Interviewer: The target is a YlxR family protein from Actinomycetes, possibly a single domain. Its site spans a helix and neighboring strands and loops. The binder is a nanobody, with each chain numbered sequentially.

Target: MSGRTHGGACPERMCVGCRERAAKSDLLRIVRIGDECVPDDRGTLPGRGAYVHPAVVCLDQAVRRRAFSRALRSEGPLDTAALRLRVQRAAEQDE

Starting nanobody: EVQVVESGGGLVQPGGSLRLSCAASGFTSSGSVDSFGWYRQAPGNQHERVAIIFNDGVTYYPDSVKGRFTISRDNAKNTGYLQMNSLKSEDTAVYYCAASEAYRFTGYFWGQGTQVTVSS

A model of the two together, with the target as the first chain:
Amino acid sequence: MSGRTHGGACPERMCVGCRERAAKSDLLRIVRIGDECVPDDRGTLPGRGAYVHPAVVCLDQAVRRRAFSRALRSEGPLDTAALRLRVQRAAEQDE
Amino acid sequence: EVQVVESGGGLVQPGGSLRLSCAASGFTSSGSVDSFGWYRQAPGNQHERVAIIFNDGVTYYPDSVKGRFTISRDNAKNTGYLQMNSLKSEDTAVYYCAASEAYRFTGYFWGQGTQVTVSS
């Protein structure tokens, strides 16, 4: 059961796809390596992070809105193809 | 502890070939590498992904290497390979392997890099 006040401060971030806030643990941290968006759930890669639900619909919304480029301070489009495939495959394995 | 170790770099003339290897270890006993990716970085340039292969054999290549580079993997050995043919001076870079973990959205585990130099 999640709520706004359940036992103390829970770090929240906004999903850059759907623009809804969620617990950080429910979101995928995305960082930039060159022109590619790469998942960094362990938080070990340096740099700015963007957060997105691990769902293809949120990823596609983020791409359409250019949210990754904006959040990760990229002057051009970022490559999300491998990330999208990983998210899609993870969803298929959970069916 | 997860480790990723590249090998196979070296000096080669234009038109030549090299084969890079990427040995992954320390994953669970299930052999759970989801993807092997090869990235390169030349001085003054950003990292560029040149190939990725998933555990079911699906691959992606950018146009700059398509038809010249072939990625493959041996799941029994948790090892990925990059065959680089028809090498050009533009392919000179440090090549890094990145391995991802199956069933989790951890980031990539990176190797230390192997130098590839294409020069007359």

How are variants judged?

Designer: Each is compared with the parent, the best nanobody so far. All structures and binding changes are computed, with none confirmed by measurement.

Interviewer: Is I52V+G107D harmful or helpful? The binder's Ile52 grazes target Ala82, and Gly107 in CDR3 grazes target Pro39 through Arg42.

Designer: Harmful, by prediction. No reliable pose emerges, but target Asp40 and Asp41 might repel the new aspartate.

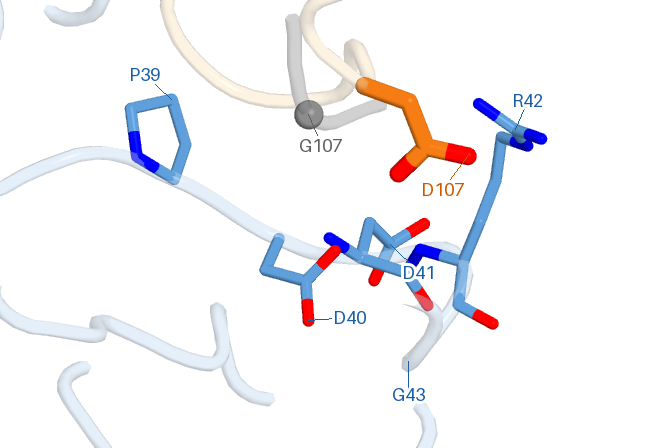
G107D near target Asp40 and Asp41, with the old residue gray, the new orange and the target's residues blue. Only one of the repeated predictions is pictured each time, with dashes for its possible hydrogen bonds; the text goes by what most predictions agree on, which may be fewer bonds.

Interviewer: Would Y103R+F105P disrupt predicted binding? In CDR3, Tyr103 rests against target Gln93, and Phe105 against target Leu28, Arg86, Val87 and Ala90.

Designer: Yes, predicted binding weakens. The pose is uncertain, though proline probably covers that largely hydrophobic patch poorly.

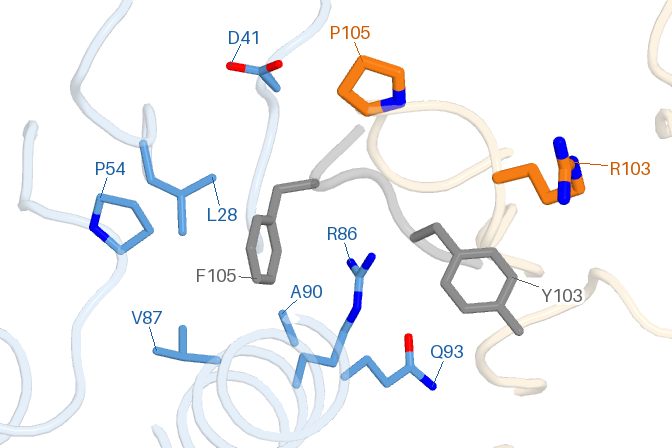
Y103R+F105P near target Leu28, Val87 and Gln93.

Interviewer: Is G107P+Y108L an upgrade? Besides that lightly touching glycine, it replaces CDR3's Tyr108, which meets target Val38.

Designer: No, a predicted downgrade, without a settled pose. Proline may distort the loop, or leucine may offer too little surface.

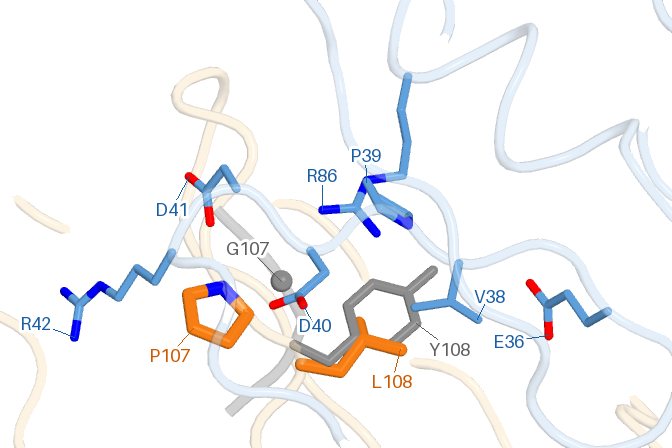
G107P+Y108L near target Val38 and Asp41.

Interviewer: My colleague thinks F105N+T106Y has poorer predicted binding than the parent. Phe105 covers the target's hydrophobic patch, while its neighbor Thr106 only skims target Asp41, Arg42 and Arg86. Do you agree?

Designer: No, it is predicted to bind far more strongly and becomes the parent. Tyr106 takes over the patch, also reaching target Pro39 and Pro54, with backbone hydrogen bonds to target Asp41 and Arg86. The binder's Asn105 makes a backbone hydrogen bond to that arginine too, and its Arg104 gains a salt bridge with target Asp94. Broader packing and backbone anchoring likely contribute.

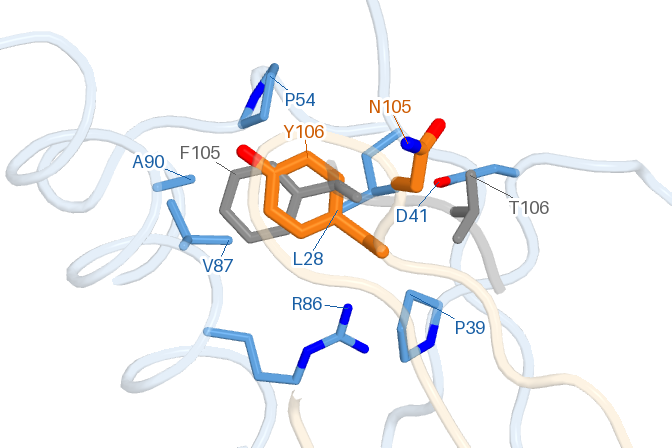
F105N+T106Y near target Leu28, Pro39, Pro54 and Arg86.

Interviewer: Does Y106N+G107P harm or help? Tyr106 fills the patch, and Gly107 now has a backbone hydrogen bond to target Asp41.

Designer: It greatly harms predicted binding, leaving no dependable pose. Asparagine is small and polar, and proline lacks a backbone NH; either could matter.

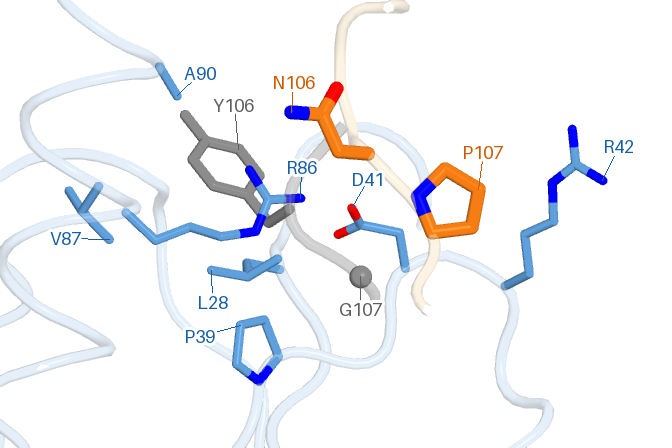
Y106N+G107P near target Leu28 and Asp41.

Interviewer: Would R104H+Y108H disrupt the complex? Arg104 pairs with target Asp94; Tyr108 touches target Val38 and Pro39 and has a backbone hydrogen bond to target Arg42.

Designer: Yes, severely, in the model. Placement is unclear, but mostly neutral histidines could sacrifice both charge pairing and packing.

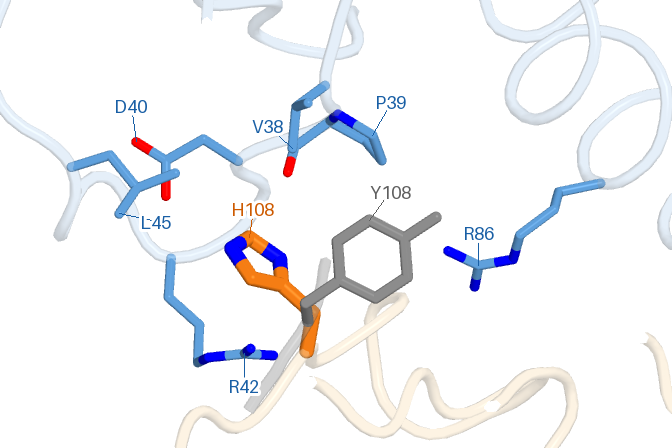
Y108H near target Val38, Pro39 and Arg42.

Interviewer: Does F54Q+Y106K improve on the parent? Phe54 in CDR2 lies along target Ala82, Leu85, Arg86 and Arg89, while Tyr106 occupies the patch.

Designer: No, it is a large predicted downgrade with no trustworthy pose. Polar replacements presumably suit these surfaces poorly, especially lysine near target Arg86.

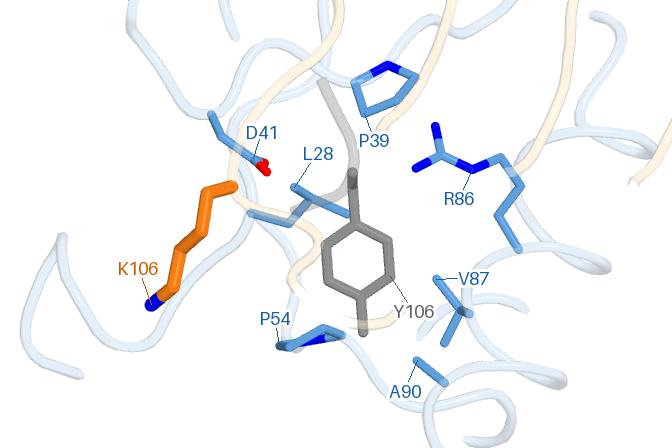
Y106K near target Leu28, Arg86 and Val87.

Interviewer: Y106F+Y108N changes the tyrosines on the patch and on target Val38. Is my colleague right to expect weaker binding?

Designer: Yes, far weaker by prediction, with the pose unresolved. Losing the ring at 108 seems more drastic, but the hydroxyl at 106 could also matter.

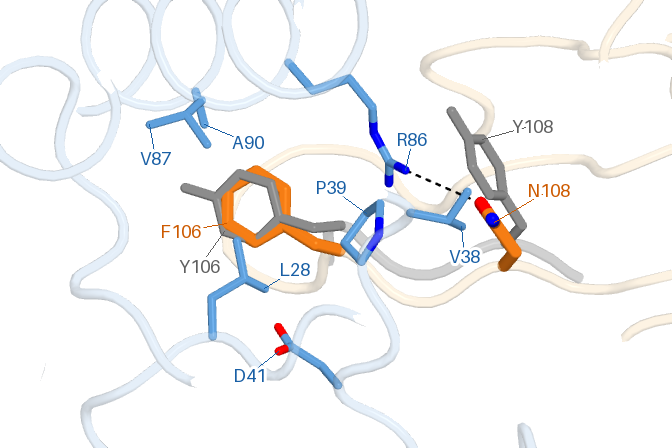
Y106F+Y108N near target Leu28, Val38 and Pro39.

Interviewer: Is Y103G+Y106T helpful or harmful? Tyr103 touches and hydrogen-bonds to target Gln93, and Tyr106 covers the patch.

Designer: Very harmful, computationally. No clear pose results; removing both rings probably leaves the helix and patch poorly covered.

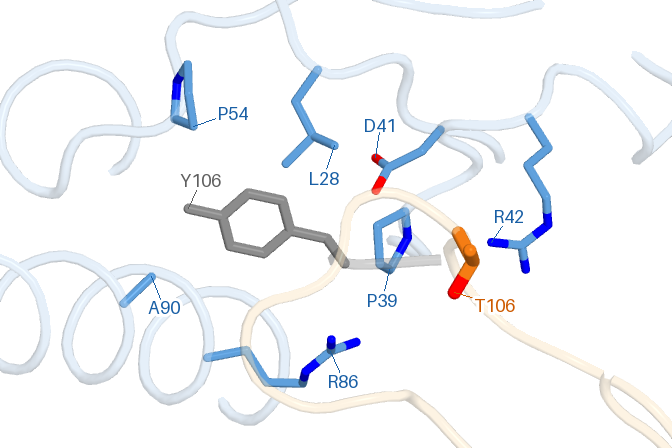
Y106T near target Leu28, Pro39 and Arg86.

Interviewer: Would Y103L+G107V disturb modelled binding? The old residues hydrogen-bond to target Gln93 and Asp41, respectively.

Designer: Yes, predicted binding falls sharply. The geometry is uncertain, but leucine lacks the hydroxyl, and valine may crowd the target's loop.

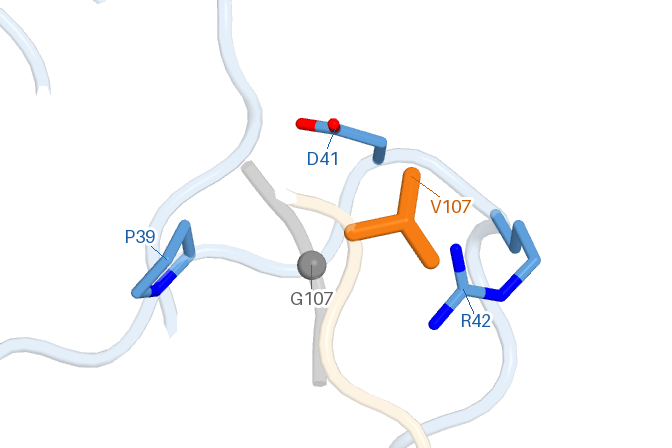
G107V near target Pro39, Asp41 and Arg42.

Interviewer: Is I52T+D56I an upgrade? In CDR2, Ile52 brushes target Ala82, and Asp56 forms a salt bridge with target Arg89.

Designer: No, a steep modelled downgrade, lacking a reliable pose. Isoleucine may surrender the bridge without compensation, or threonine may unsettle CDR2.

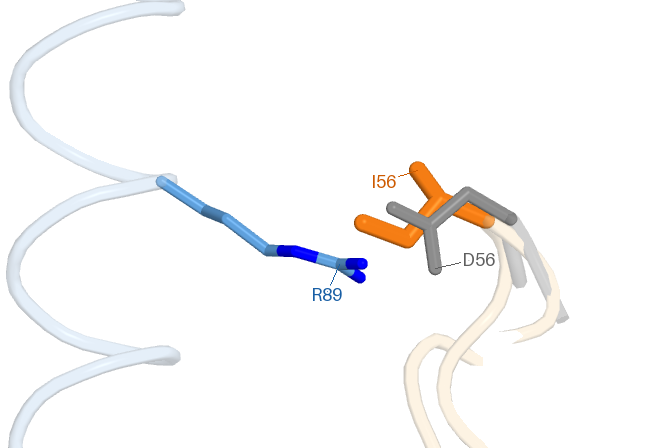
D56I near target Arg89.

Interviewer: My colleague suspects Y103P+R104H weakens computed binding, since the old residues engage target Gln93 and Asp94. Is that so?

Designer: Yes, the predicted loss is large. The binder cannot be placed confidently; proline may bend CDR3, and histidine probably forfeits the salt bridge.

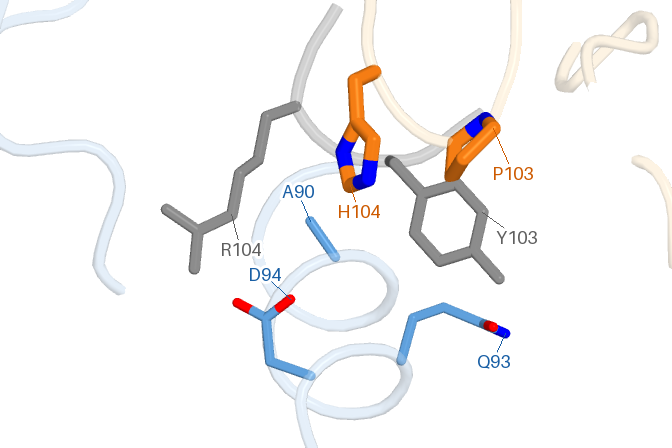
Y103P+R104H near target Gln93 and Asp94.

Interviewer: Does E101D+Y103H help or harm? CDR3's Glu101 hardly reaches target Arg86, while Tyr103 holds target Gln93.

Designer: It is predicted to do great harm. No firm pose emerges, and the contacts do not readily explain why such modest replacements cost so much.

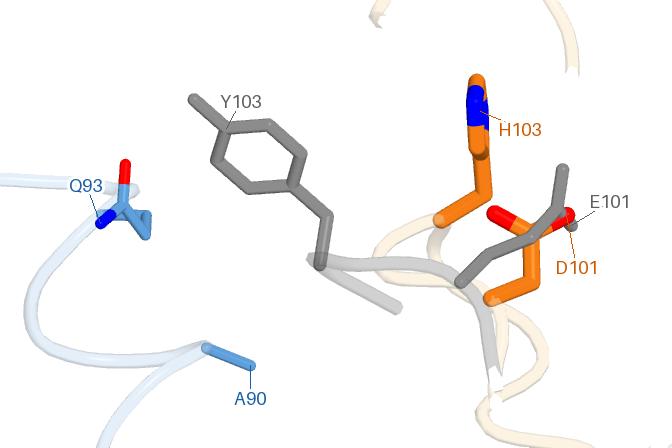
E101D+Y103H near target Ala90 and Gln93.

Interviewer: Would D34E+D56W disrupt modelled binding? Asp34 in CDR1 forms salt bridges with target Arg86 and Arg89; the binder's Asp56 also pairs with the latter.

Designer: No, it enhances predicted binding and becomes the parent. Glu34 keeps only the bridge to target Arg86, while Trp56 lies against target Arg89. A broad ring suits arginine and may repay the lost bridges, although neither replacement is tested alone.

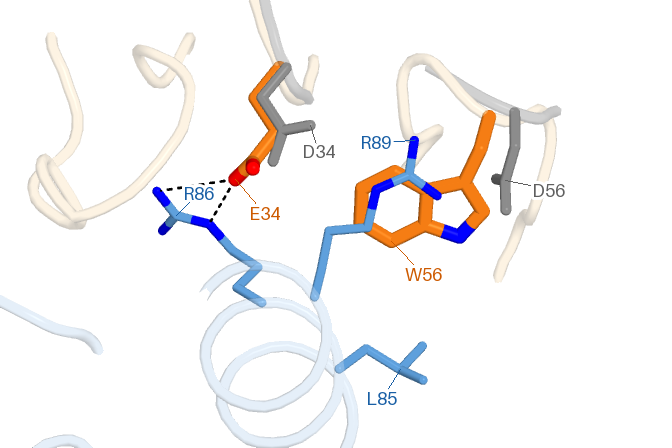
D34E+D56W near target Arg86 and Arg89.

Interviewer: Is Y103G+Y106G a step up? Tyr103 now contacts target Ala90, Gln93 and Asp94, and Tyr106 still fills the patch.

Designer: No, a long step down in predicted binding, with no dependable pose. Two glycines likely strip away packing and loosen the loop.

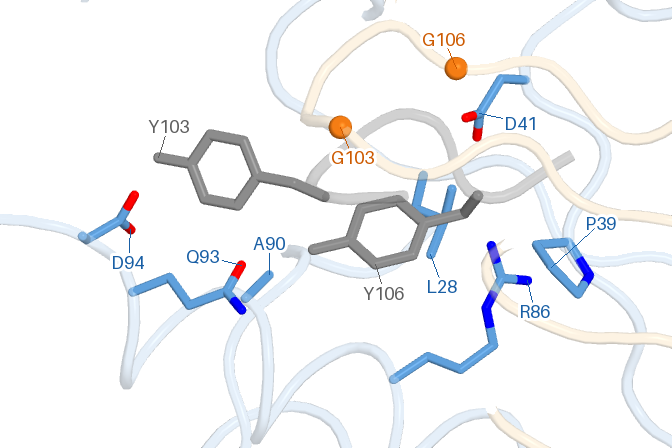
Y103G+Y106G near target Leu28, Ala90 and Gln93.

Interviewer: My colleague thinks N105I+Y106T lowers predicted affinity. Asn105 has a backbone hydrogen bond to target Arg86, and Tyr106 occupies the patch. What is your view?

Designer: It is predicted to bind more strongly and becomes the parent. Ile105 covers target Leu28, Pro39, Arg86, Val87 and Ala90. The binder's Thr106 touches target Asp41 and, like its Arg104, makes a backbone hydrogen bond to target Arg86, though its Tyr103 loses target Ala90 and Asp94. Isoleucine apparently takes over the patch, which Asn105 presumably cannot do in Y103G+Y106T.

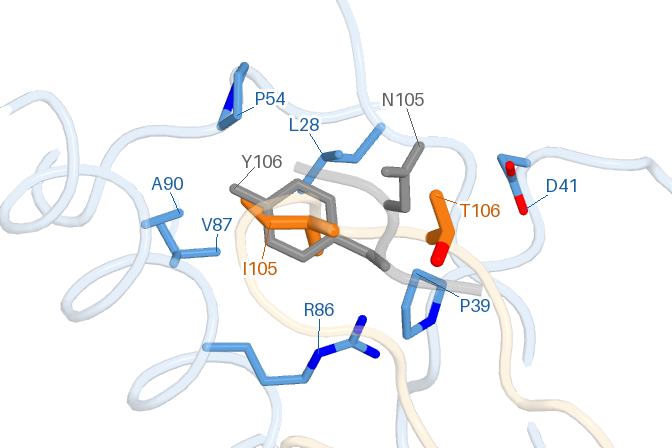
N105I+Y106T near target Leu28, Asp41 and Val87.

Interviewer: Is W56D+Y60D harmful or helpful? In CDR2, Trp56 leans on target Arg89, and Tyr60 on target Ala81 and Leu85.

Designer: Very harmful, by prediction. Asp56 regains its salt bridge to target Arg89, which the binder's Phe54 also touches, but binder Asp60 finds no stable contact and binder Arg104 loses its backbone bond. Lost aromatic packing probably outweighs the gains.

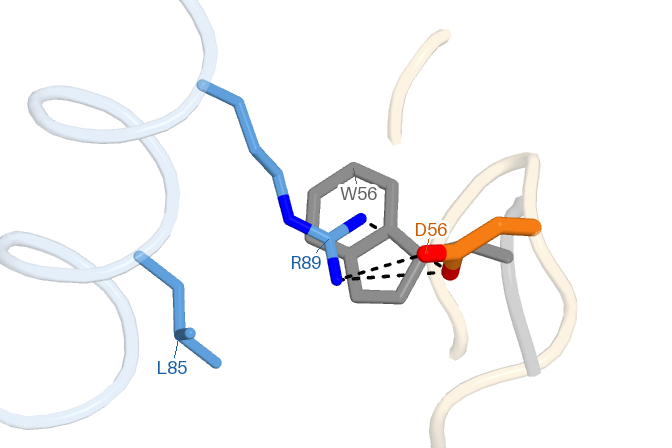
W56D near target Leu85 and Arg89.

Interviewer: Would W56Y+G107I disrupt predicted binding? Trp56 meets target Arg89, and Gly107 has its backbone bond to target Asp41.

Designer: Yes, modelled binding suffers greatly, and the pose is uncertain. Tyrosine remains aromatic, so crowding at 107 seems the likelier cause.

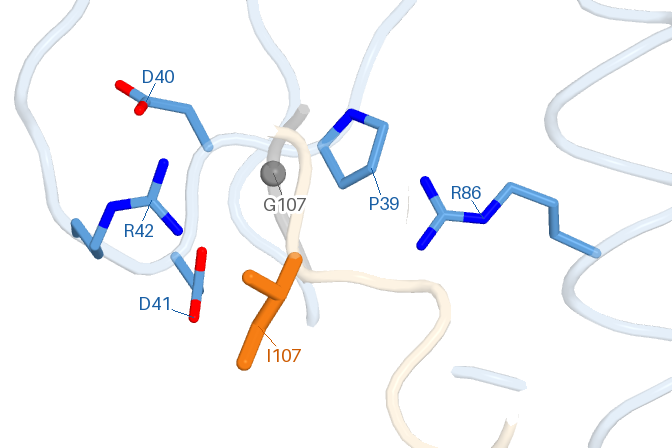
G107I near target Asp40, Asp41 and Arg42.

Interviewer: Which design is best overall?

Designer: The one carrying D34E+D56W+F105I relative to the start, with threonine restored at 106. It has a confidently modelled interface and far better predicted binding than the start.

Final nanobody: EVQVVESGGGLVQPGGSLRLSCAASGFTSSGSVESFGWYRQAPGNQHERVAIIFNWGVTYYPDSVKGRFTISRDNAKNTGYLQMNSLKSEDTAVYYCAASEAYRITGYFWGQGTQVTVSS

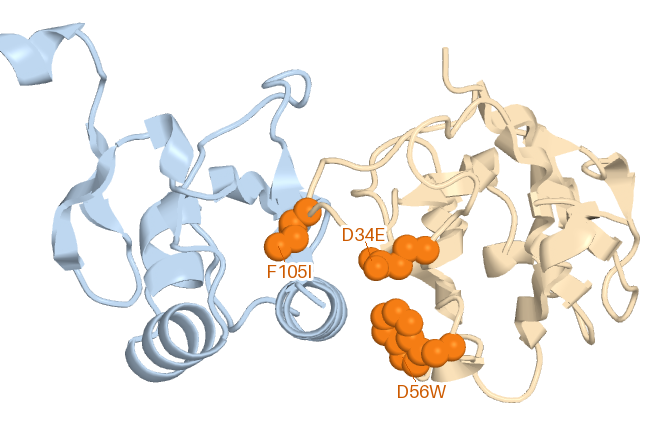
The final complex, with the target pale blue, the binder pale orange and side chains differing from the start as orange spheres.

Interviewer: What does this target want from a binder?

Designer: The predictions favor a hydrophobic CDR3 side chain on the patch around target Leu28 and Val87, preferably Ile105 beside Thr106, or otherwise Tyr106 beside Asn105. Along the target's helix, they favor binder aromatics at 54, 56, 60 and 103, and an acid at 34 facing target Arg86. The binder's Arg104, Thr106, Gly107 and Tyr108 supply backbone hydrogen bonds, while its unvaried framework residues Tyr39 and Arg49 hold target Glu36.

They disfavor leaving the patch uncovered, putting proline into CDR3, enlarging the binder's Gly107 or shedding aromatic contacts without compensation. Because the replacements come in pairs, each single-position preference remains an inference.